User: What chemical problem does this site on the annexin-like protein from Rhynchospora pubera pose for a nanobody?

Target: MSSSNSISKKYEANCQCLHRFFSGNSTSRDARTILEMFAQRNLQELNHICGAYQRIYNQDLLHFLSQQNTTFARLAYLRTIAPCNRDAEFIREALFGCNLNINMITEIICTRPSSQIVSLKQAYQSRYNTSLERDITYKTNGTLKEVLLAILSSSNYNRGRFF

Starting nanobody: EVKLVESGGGLVQPGGSLRLSCAASGSISSFYSVGWYRQTPGKQRDLVADISSRGSTNYGDSVKGRFTISRDNTKNTVYLQMNSLKPEDTAVYYCYGRYGFSTKYWGQGTQVTVSS

This is the structural model for those sequences.
């Protein structure tokens, strides 16, 4: 059960169904199976499916989903992506998209516990090759900037996220 | 804002090779993923290749094994090495960047023509 080959066999039918669906060769039964998969499986199971998909098709499922231009692919992506990577994407788009989305930035930074802020900063650095603090400094000003940077700098494991 | 400019397109015989480049005006590392789509007249754009900042790659099925995507963050450039070119590879090739499952930010495109 713990071997990667055993996990791949357990999820092989799911991966075949996913592959048909995203290759445009799916049936309505395939579509229902995929819907139920993303609606009912927890993150651990979805991660196992991603691992199986990589082994069977040599393809990163999350990266593949991120290229699809459908609402369902977006939902599947959001159900499967690790929370720190999801938050990093939301903040990056909020900072550098069409309009500065201050509400999104503040809702994420002000509500995540300190351990999640640490993971968020690491994910942001890994994904965008720059610190979250640098981008906040560049795109915000005044009291908002000072508060956000204070929260980010105080977000070690032993400190609360509010001041 | 980062702007993307493609180069390296042109006319090549079947079986030949081309290397496309995509230069960024700022830092290409500001994107999580950079890549290439191509478009033939009257059709929608199709994925050619995409590479994430962590090195994960995806290729369109028709180009696997023939094309290689790479990125050089120090030169702010993404490369597409295209080998064993076929007439079916004739298209306008567009570079793009994205932050994740986000809007793609496109370059202007470069023409590749594979003709005997």
């Amino acid at each position: 059960m713990s071997s990667s080959n055993s996990i791949s066999k357990k999820y092989e039918a799911n991966c075949q169904c996913l592959h048909r669906f995203f290759s445009g060769n799916s049936t309505s039964r395939d579509a229902r199976t995929i819907l139920e998969m993303f609606a009912q499986r927890n993150l651990q199971e979805l991660n196992h499916i991603c691992g199986a998909y990589q082994r069977i098709y040599n393809q990163d499922l999350l990266h593949f989903l991120s290229q699809q231009n459908t609402t369902f692919a977006r939902l599947a992506y959001l159900r499967t992506i690790a929370p720190c990577n999801r938050d990093a994407e939301f903040i990056r788009e909020a900072l550098f998209g069409c309009n500065l989305n201050i509400n999104m930035i503040t809702e994420i930074i002000c509500t995540r516990p300190s351990s999640q802020i640490v993971s968020l900063k690491q994910a942001y650095q890994s994904r965008y090759n720059t610190s979250l603090e640098r981008d906040i400094t560049y795109k915000t000003n005044g009291t908002l900037k000072e508060v956000l940077l204070a929260i980010l700098s105080s977000s070690n494991y032993n400190r609360g996220r509010f001041f | 804002e980062v702007k993307l400019v493609e180069s390296g397109g042109g006319l090549v015989q079947p079986g030949g090779s081309l290397r496309l480049s995509c230069a960024a005006s700022g830092s290409i590392s500001s994107f999580y993923s950079v890549g290439w789509y191509r478009q033939t007249p009257g059709k929608q754009r199709d994925l050619v290749a995409d590479i994430s900042s962590r090195g994960s790659t995806n290729y369109g099925d028709s180009v696997k094994g023939r094309f290689t995507i790479s990125r050089d963050n120090t030169k702010n450039t993404v490369y597409l090495q295209m080998n064993s070119l076929k007439p079916e590879d004739t298209a306008v090739y567009y570079c793009y960047g994205r932050y994740g499952f986000s809007t793609k930010y496109w370059g202007q495109g470069t023409q590749v023509t594979v003709s005997s």

Model: The site spans helices and loops, mixing aromatic rings with polar groups and charges of both signs. A binder has to cover the greasy parts while giving partners to the polar groups it takes away from water. All structures and binding effects here are computed and would need testing in the laboratory. Numbering runs sequentially along each chain, without an antibody scheme.

User: What does S56T/Y99F do to the starting design?

Model: It is predicted to bind worse. In the binder, CDR2's S56 hydrogen-bonds to target H63, while CDR3's Y99 lies against target R92, E93, F96 and Y128. Threonine keeps a hydroxyl and phenylalanine keeps the ring, and with no reliable pose for the variant, the loss is unexplained. The start remains the incumbent, the best design so far.

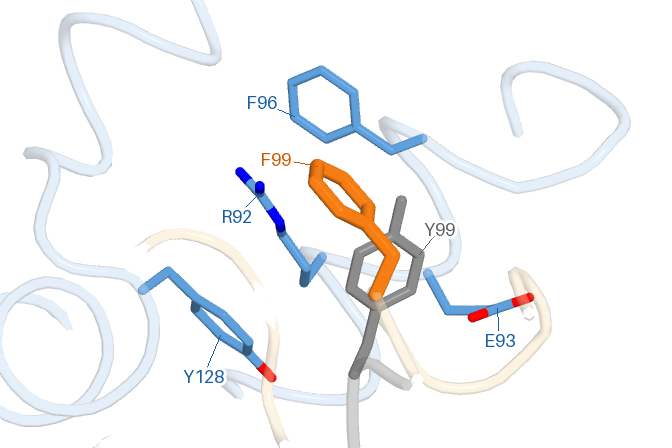
Y99F laid onto the earlier pose near target R92, E93, F96 and Y128, with the old side chain gray, the new one orange and target residues blue. Here and below, any dashes link polar atoms that lie close in one sampled model; the discussion ignores those that don't recur across predictions.

User: How about S30G/I51V?

Model: Computed binding falls sharply. Binder S30, in CDR1, hydrogen-bonds through its backbone to target R92, and CDR2's I51 only grazes target H63. Glycine could make the same bond but may loosen the loop, though the shorter valine could also be responsible.

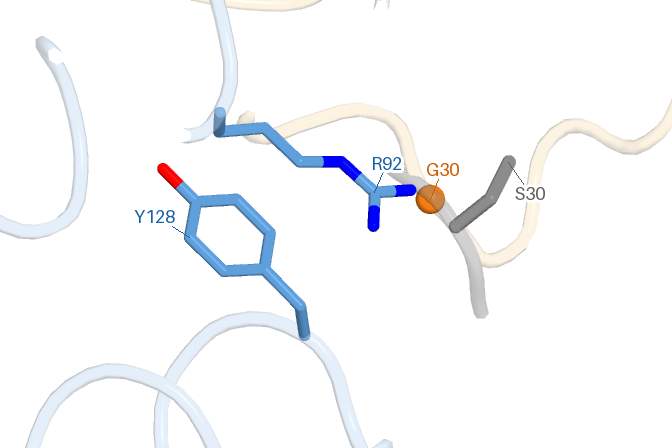
S30G beside target R92 and Y128.

User: And T57V/Y99T?

Model: The modelled interaction gets much weaker. Binder T57, in CDR2, hardly meets target H63, so the more obvious loss is the ring at binder 99. A small, branched threonine probably cannot cover the target's R92 and F96 as tyrosine does.

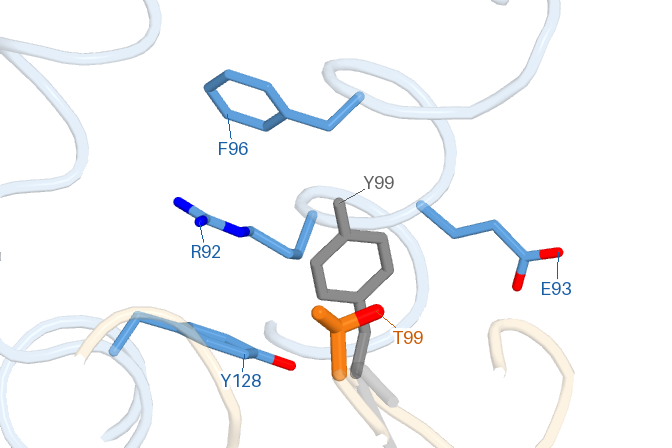
Y99T near target R92, E93, F96 and Y128.

User: What happens with Y32Q/F101H?

Model: This scores far below the incumbent. Binder Y32, in CDR1, rests on target R127, and CDR3's F101 nestles among target L65, S66, A73, R74 and Y77. Both substitutions put more polar groups where broad rings pack, so either could be costly.

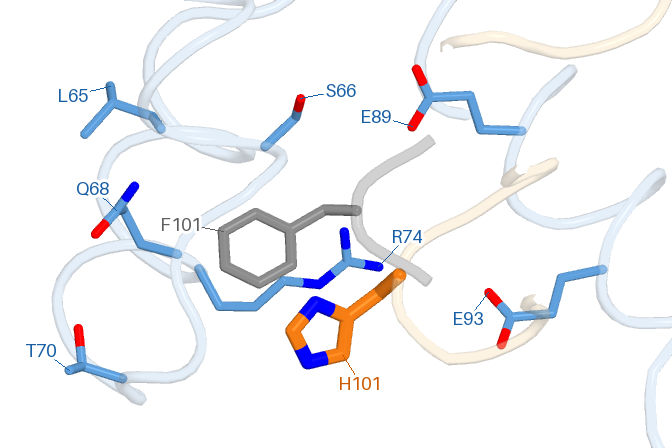
F101H among target L65, S66, R74 and E89.

User: What about S30G/R54S?

Model: It is predicted to bind much worse. Binder R54, in CDR2, only brushes target S126, though serine removes its charge and reach. Sharing S30G with an earlier loss casts suspicion on the glycine without isolating it.

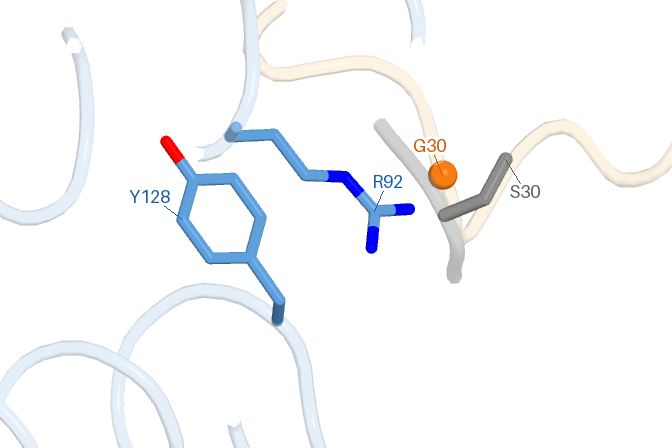
S30G with target R92 and Y128.

User: How does S33P/S53R fare?

Model: Computed binding drops steeply. Binder S53, in CDR2, hydrogen-bonds to the backbone of target R127, and arginine would bring bulk and like charge to that spot. CDR1's S33 scarcely touches target H63, but proline could distort the binder's backbone. The model finds no dependable placement to test either idea.

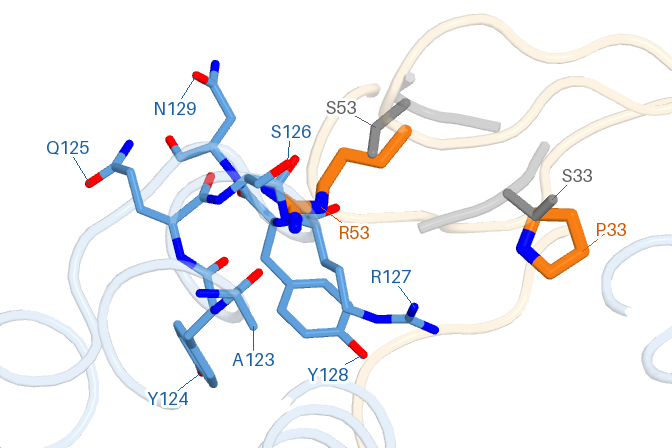
S53R and S33P laid onto the earlier pose, with target S126, R127 and Y128.

User: What does S33N/F101L give?

Model: A much weaker modelled interaction. Leucine keeps binder 101 hydrophobic but lacks the flat ring that lies against target R74 and Y77. Together with the histidine trial, this suggests that both shape and greasiness matter, although asparagine at binder 33 may contribute.

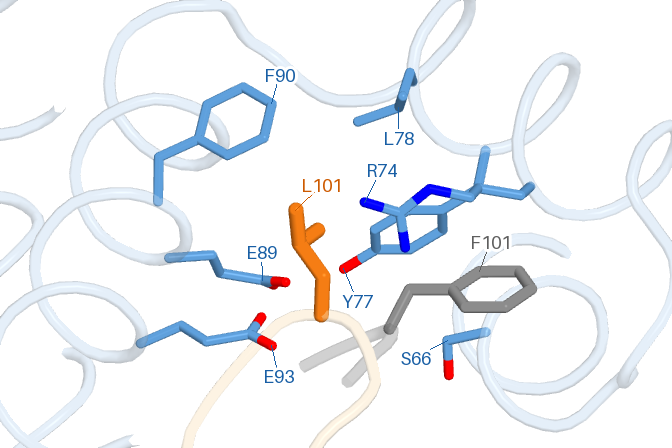
F101L near target S66, R74, Y77 and E89.

User: And F31M/T103D?

Model: The pair scores far below the incumbent. Binder F31, in CDR1, just skims target R92, R127 and Y128, and CDR3's T103 has no consistent partner, so direct contacts explain little. Aspartate might be repelled by nearby target E93.

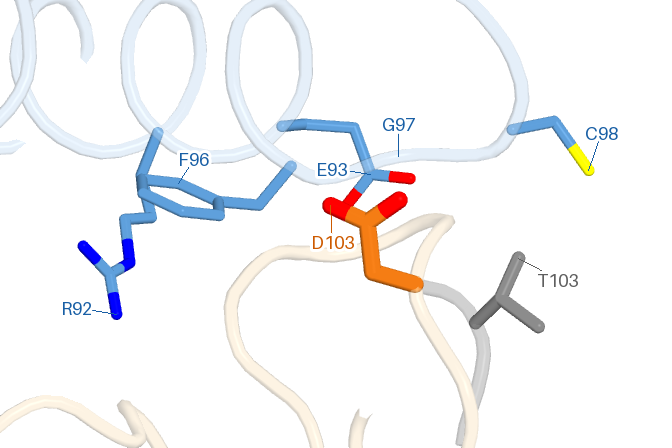
T103D laid onto the earlier pose near target R92, E93 and F96.

User: What about S30G/G100P?

Model: Predicted binding is again much worse. Binder G100 sits between the CDR3 rings Y99 and F101, lightly touching target S66, Y77, E89 and R127. Proline restricts the backbone and could misplace both rings, but S30G clouds that reading.

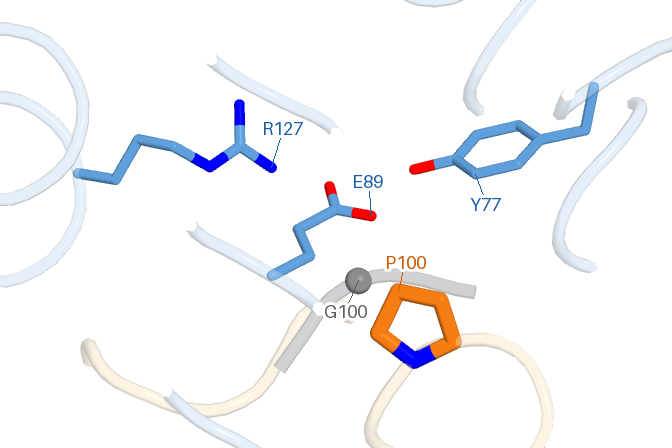
G100P near target Y77, E89 and R127.

User: How does S102D/Y105F do?

Model: Computed binding goes up, and this becomes the incumbent. In the binder's CDR3, S102 barely reaches target E93, whereas D102 packs against it and forms a salt bridge with target R74. Binder 105 trades its hydrogen bond to E93 for packing on target G97.

Elsewhere, binder T103 gains a hydrogen bond to E93, and binder R98 replaces binder D50 in bonding to target Q67. Some packing by binder Y99 and F101 is lost. The new charge pair is a plausible source of the gain, but neither substitution is tested alone.

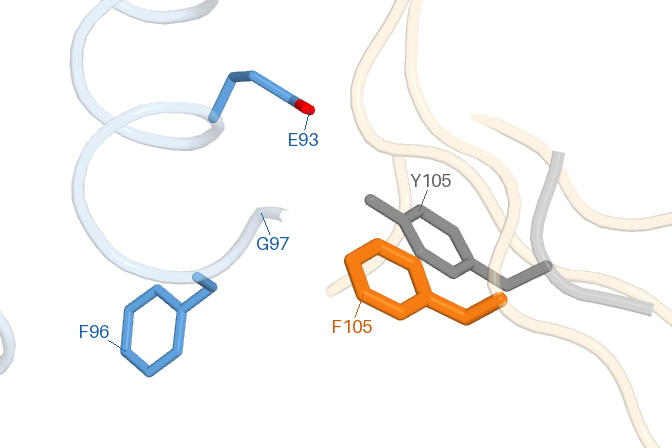
Y105F beside target E93, F96 and G97.

User: On that design, what does T103D/F105Y do?

Model: The modelled interaction weakens greatly. Binder T103 now hydrogen-bonds to target E93 and packs on target C98. Aspartate would swap a hydrogen-bond donor for a negative charge facing glutamate, which fits the earlier T103D loss too. Restoring tyrosine at binder 105 may also disturb the packing on target G97.

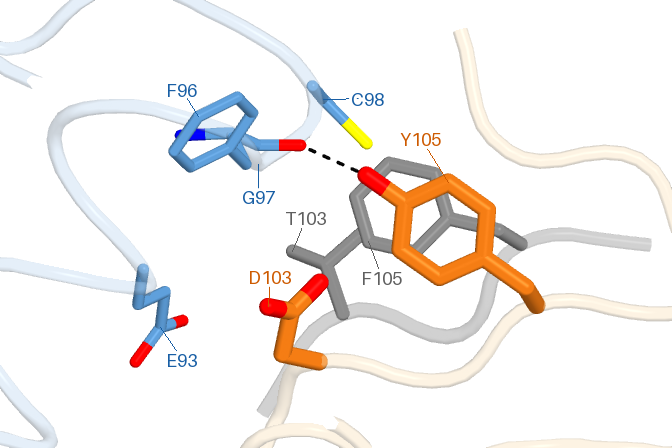
T103D and F105Y near target E93, F96, G97 and C98.

User: What about D50L/T57M?

Model: It scores far below the incumbent. Binder D50, in CDR2, hydrogen-bonds to target H63 and lies against target Q67. Leucine cannot make that bond and may leave the histidine without a partner. Binder T57 is only at the margin of target Q59 and H63, so methionine's part is unclear.

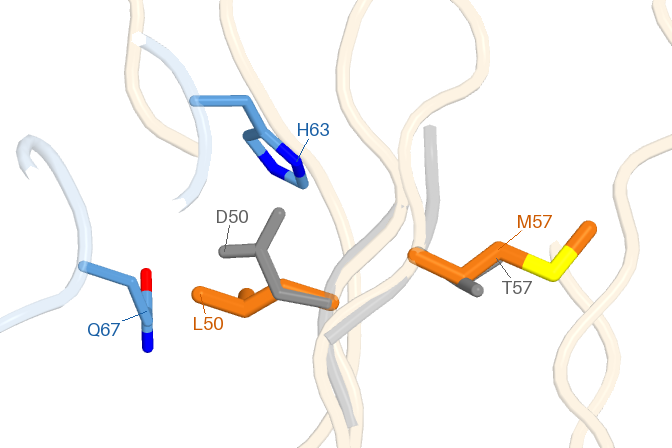
D50L and T57M laid onto the earlier pose near target H63 and Q67.

User: And S52A/R98N?

Model: Computed binding goes down a long way. Binder R98, in CDR3, packs on and hydrogen-bonds to target S66 and Q67, which asparagine may be too short to reach. Alanine also strips the hydroxyl from CDR2's S52, which rests on target H63.

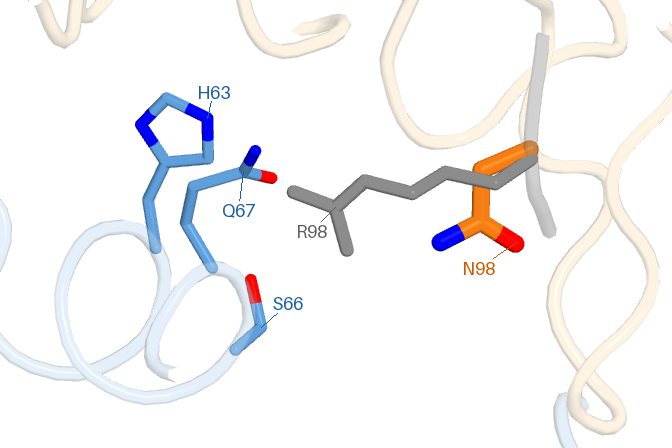
R98N laid onto the earlier pose near target H63, S66 and Q67.

User: What comes of D50E/S56Q?

Model: The design is predicted to bind much worse. Binder D50 and S56 both hydrogen-bond to target H63, and S56 also packs on target D60. The replacements stay polar but are longer, so they may overshoot or crowd the histidine.

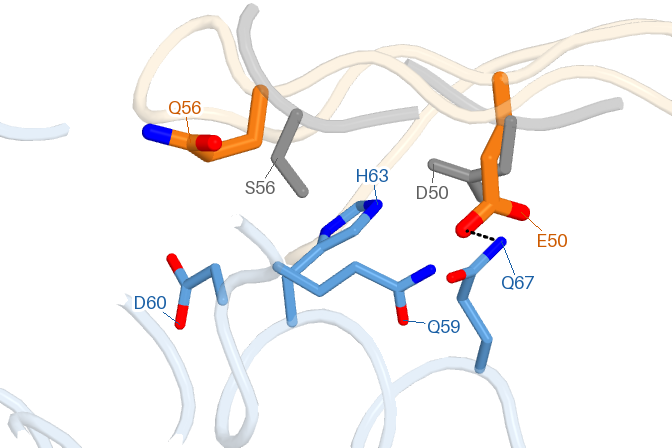
S56Q and D50E around target Q59, D60, H63 and Q67.

User: How about Y96Q/R98Q?

Model: The modelled interaction gets much stronger, making this the new incumbent. In the binder's CDR3, Q96 keeps tyrosine's hydrogen bond to target Q67. Q98 still bonds to target S66 and Q67, while giving up arginine's packing and its bond to the S66 backbone.

Binder L47 and D50 also stop packing on Q67. Further away, binder S30 gains a hydrogen bond to target R92, binder S53 regains its bond to the backbone of target R127, and binder S29 bonds to target N129 by backbone instead of side chain.

Smaller, neutral amides may let the whole binder seat better, with glutamine offering reach that asparagine lacks. The credit belongs to the two substitutions jointly.

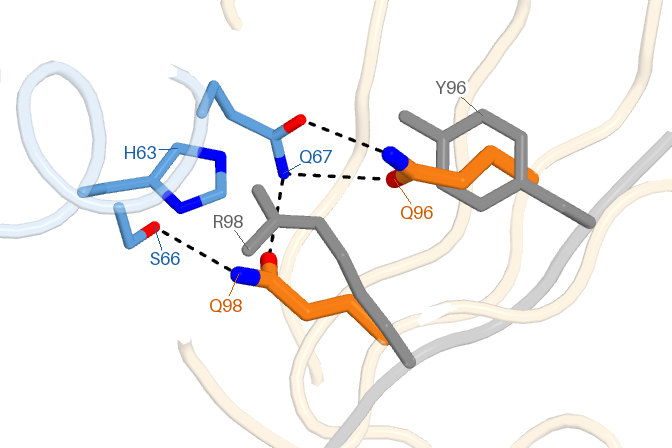
R98Q and Y96Q near target H63, S66 and Q67.

User: What does D50G/R54K do from there?

Model: Computed binding falls heavily. Glycine removes the side chain that binder D50 offers target H63. Binder R54 now hydrogen-bonds to target S126, and lysine keeps the charge but changes the bonding geometry. Either loss could matter, and the variant's pose is too uncertain to separate them.

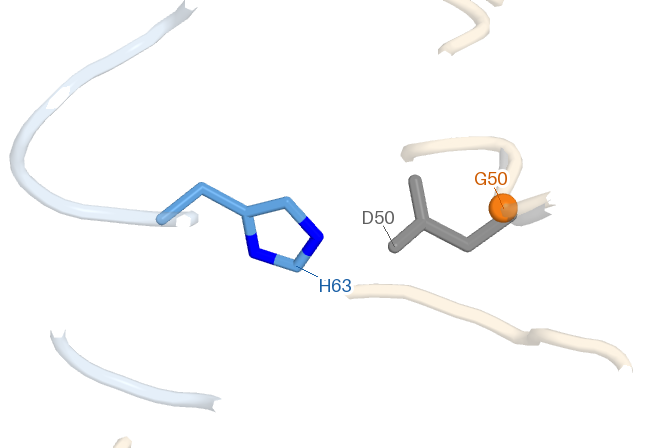
D50G laid onto the earlier pose beside target H63.

User: Which design is best overall?

Model: The one carrying Y96Q/R98Q/S102D/Y105F, all in CDR3. It is predicted to bind far better than the start, and its interface is modelled with confidence.

Final nanobody: EVKLVESGGGLVQPGGSLRLSCAASGSISSFYSVGWYRQTPGKQRDLVADISSRGSTNYGDSVKGRFTISRDNTKNTVYLQMNSLKPEDTAVYYCQGQYGFDTKFWGQGTQVTVSS

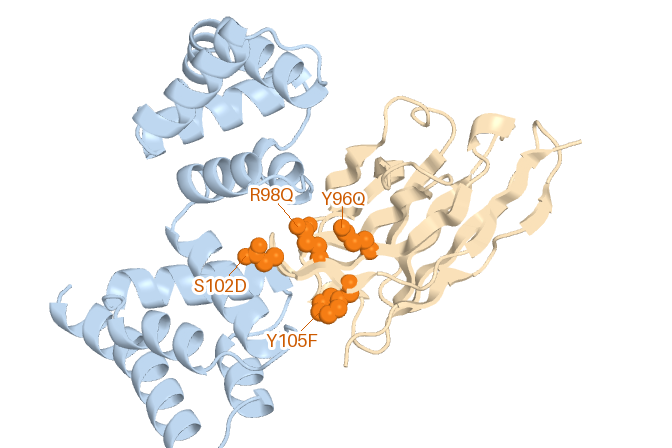
The whole final complex, with the target pale blue, the binder pale orange and side chains that differ from the start as orange spheres.

User: So what does this target want from a binder?

Model: The predictions favor aromatic packing surrounded by polar groups of the appropriate length. Binder F101 fits among target L65, S66, A73, R74 and Y77, binder Y99 covers target R92 and F96, and binder Y32 rests on target R127.

Target S66 and Q67 suit neutral amides at binder 96 and 98, supported by the binder's framework Y37 and CDR3 K104. Target H63 pairs with the short carboxylate of binder D50. Binder D102, favored together with F105, pairs with target R74 despite lying near the like charge of target E93, which takes hydrogen bonds from binder T103 and the CDR3 backbone. Binder S29, S30, S53 and R54 add hydrogen bonds to target N129, R92, R127 and S126, respectively.

The predictions disfavor replacing the binder's rings at 32, 99 and 101, changing D50, or placing asparagine at 98, aspartate at 103, glycine at 30, or proline at 33 or 100. These cautions are inferences, since every trial changes two residues and no losing variant has a trustworthy pose.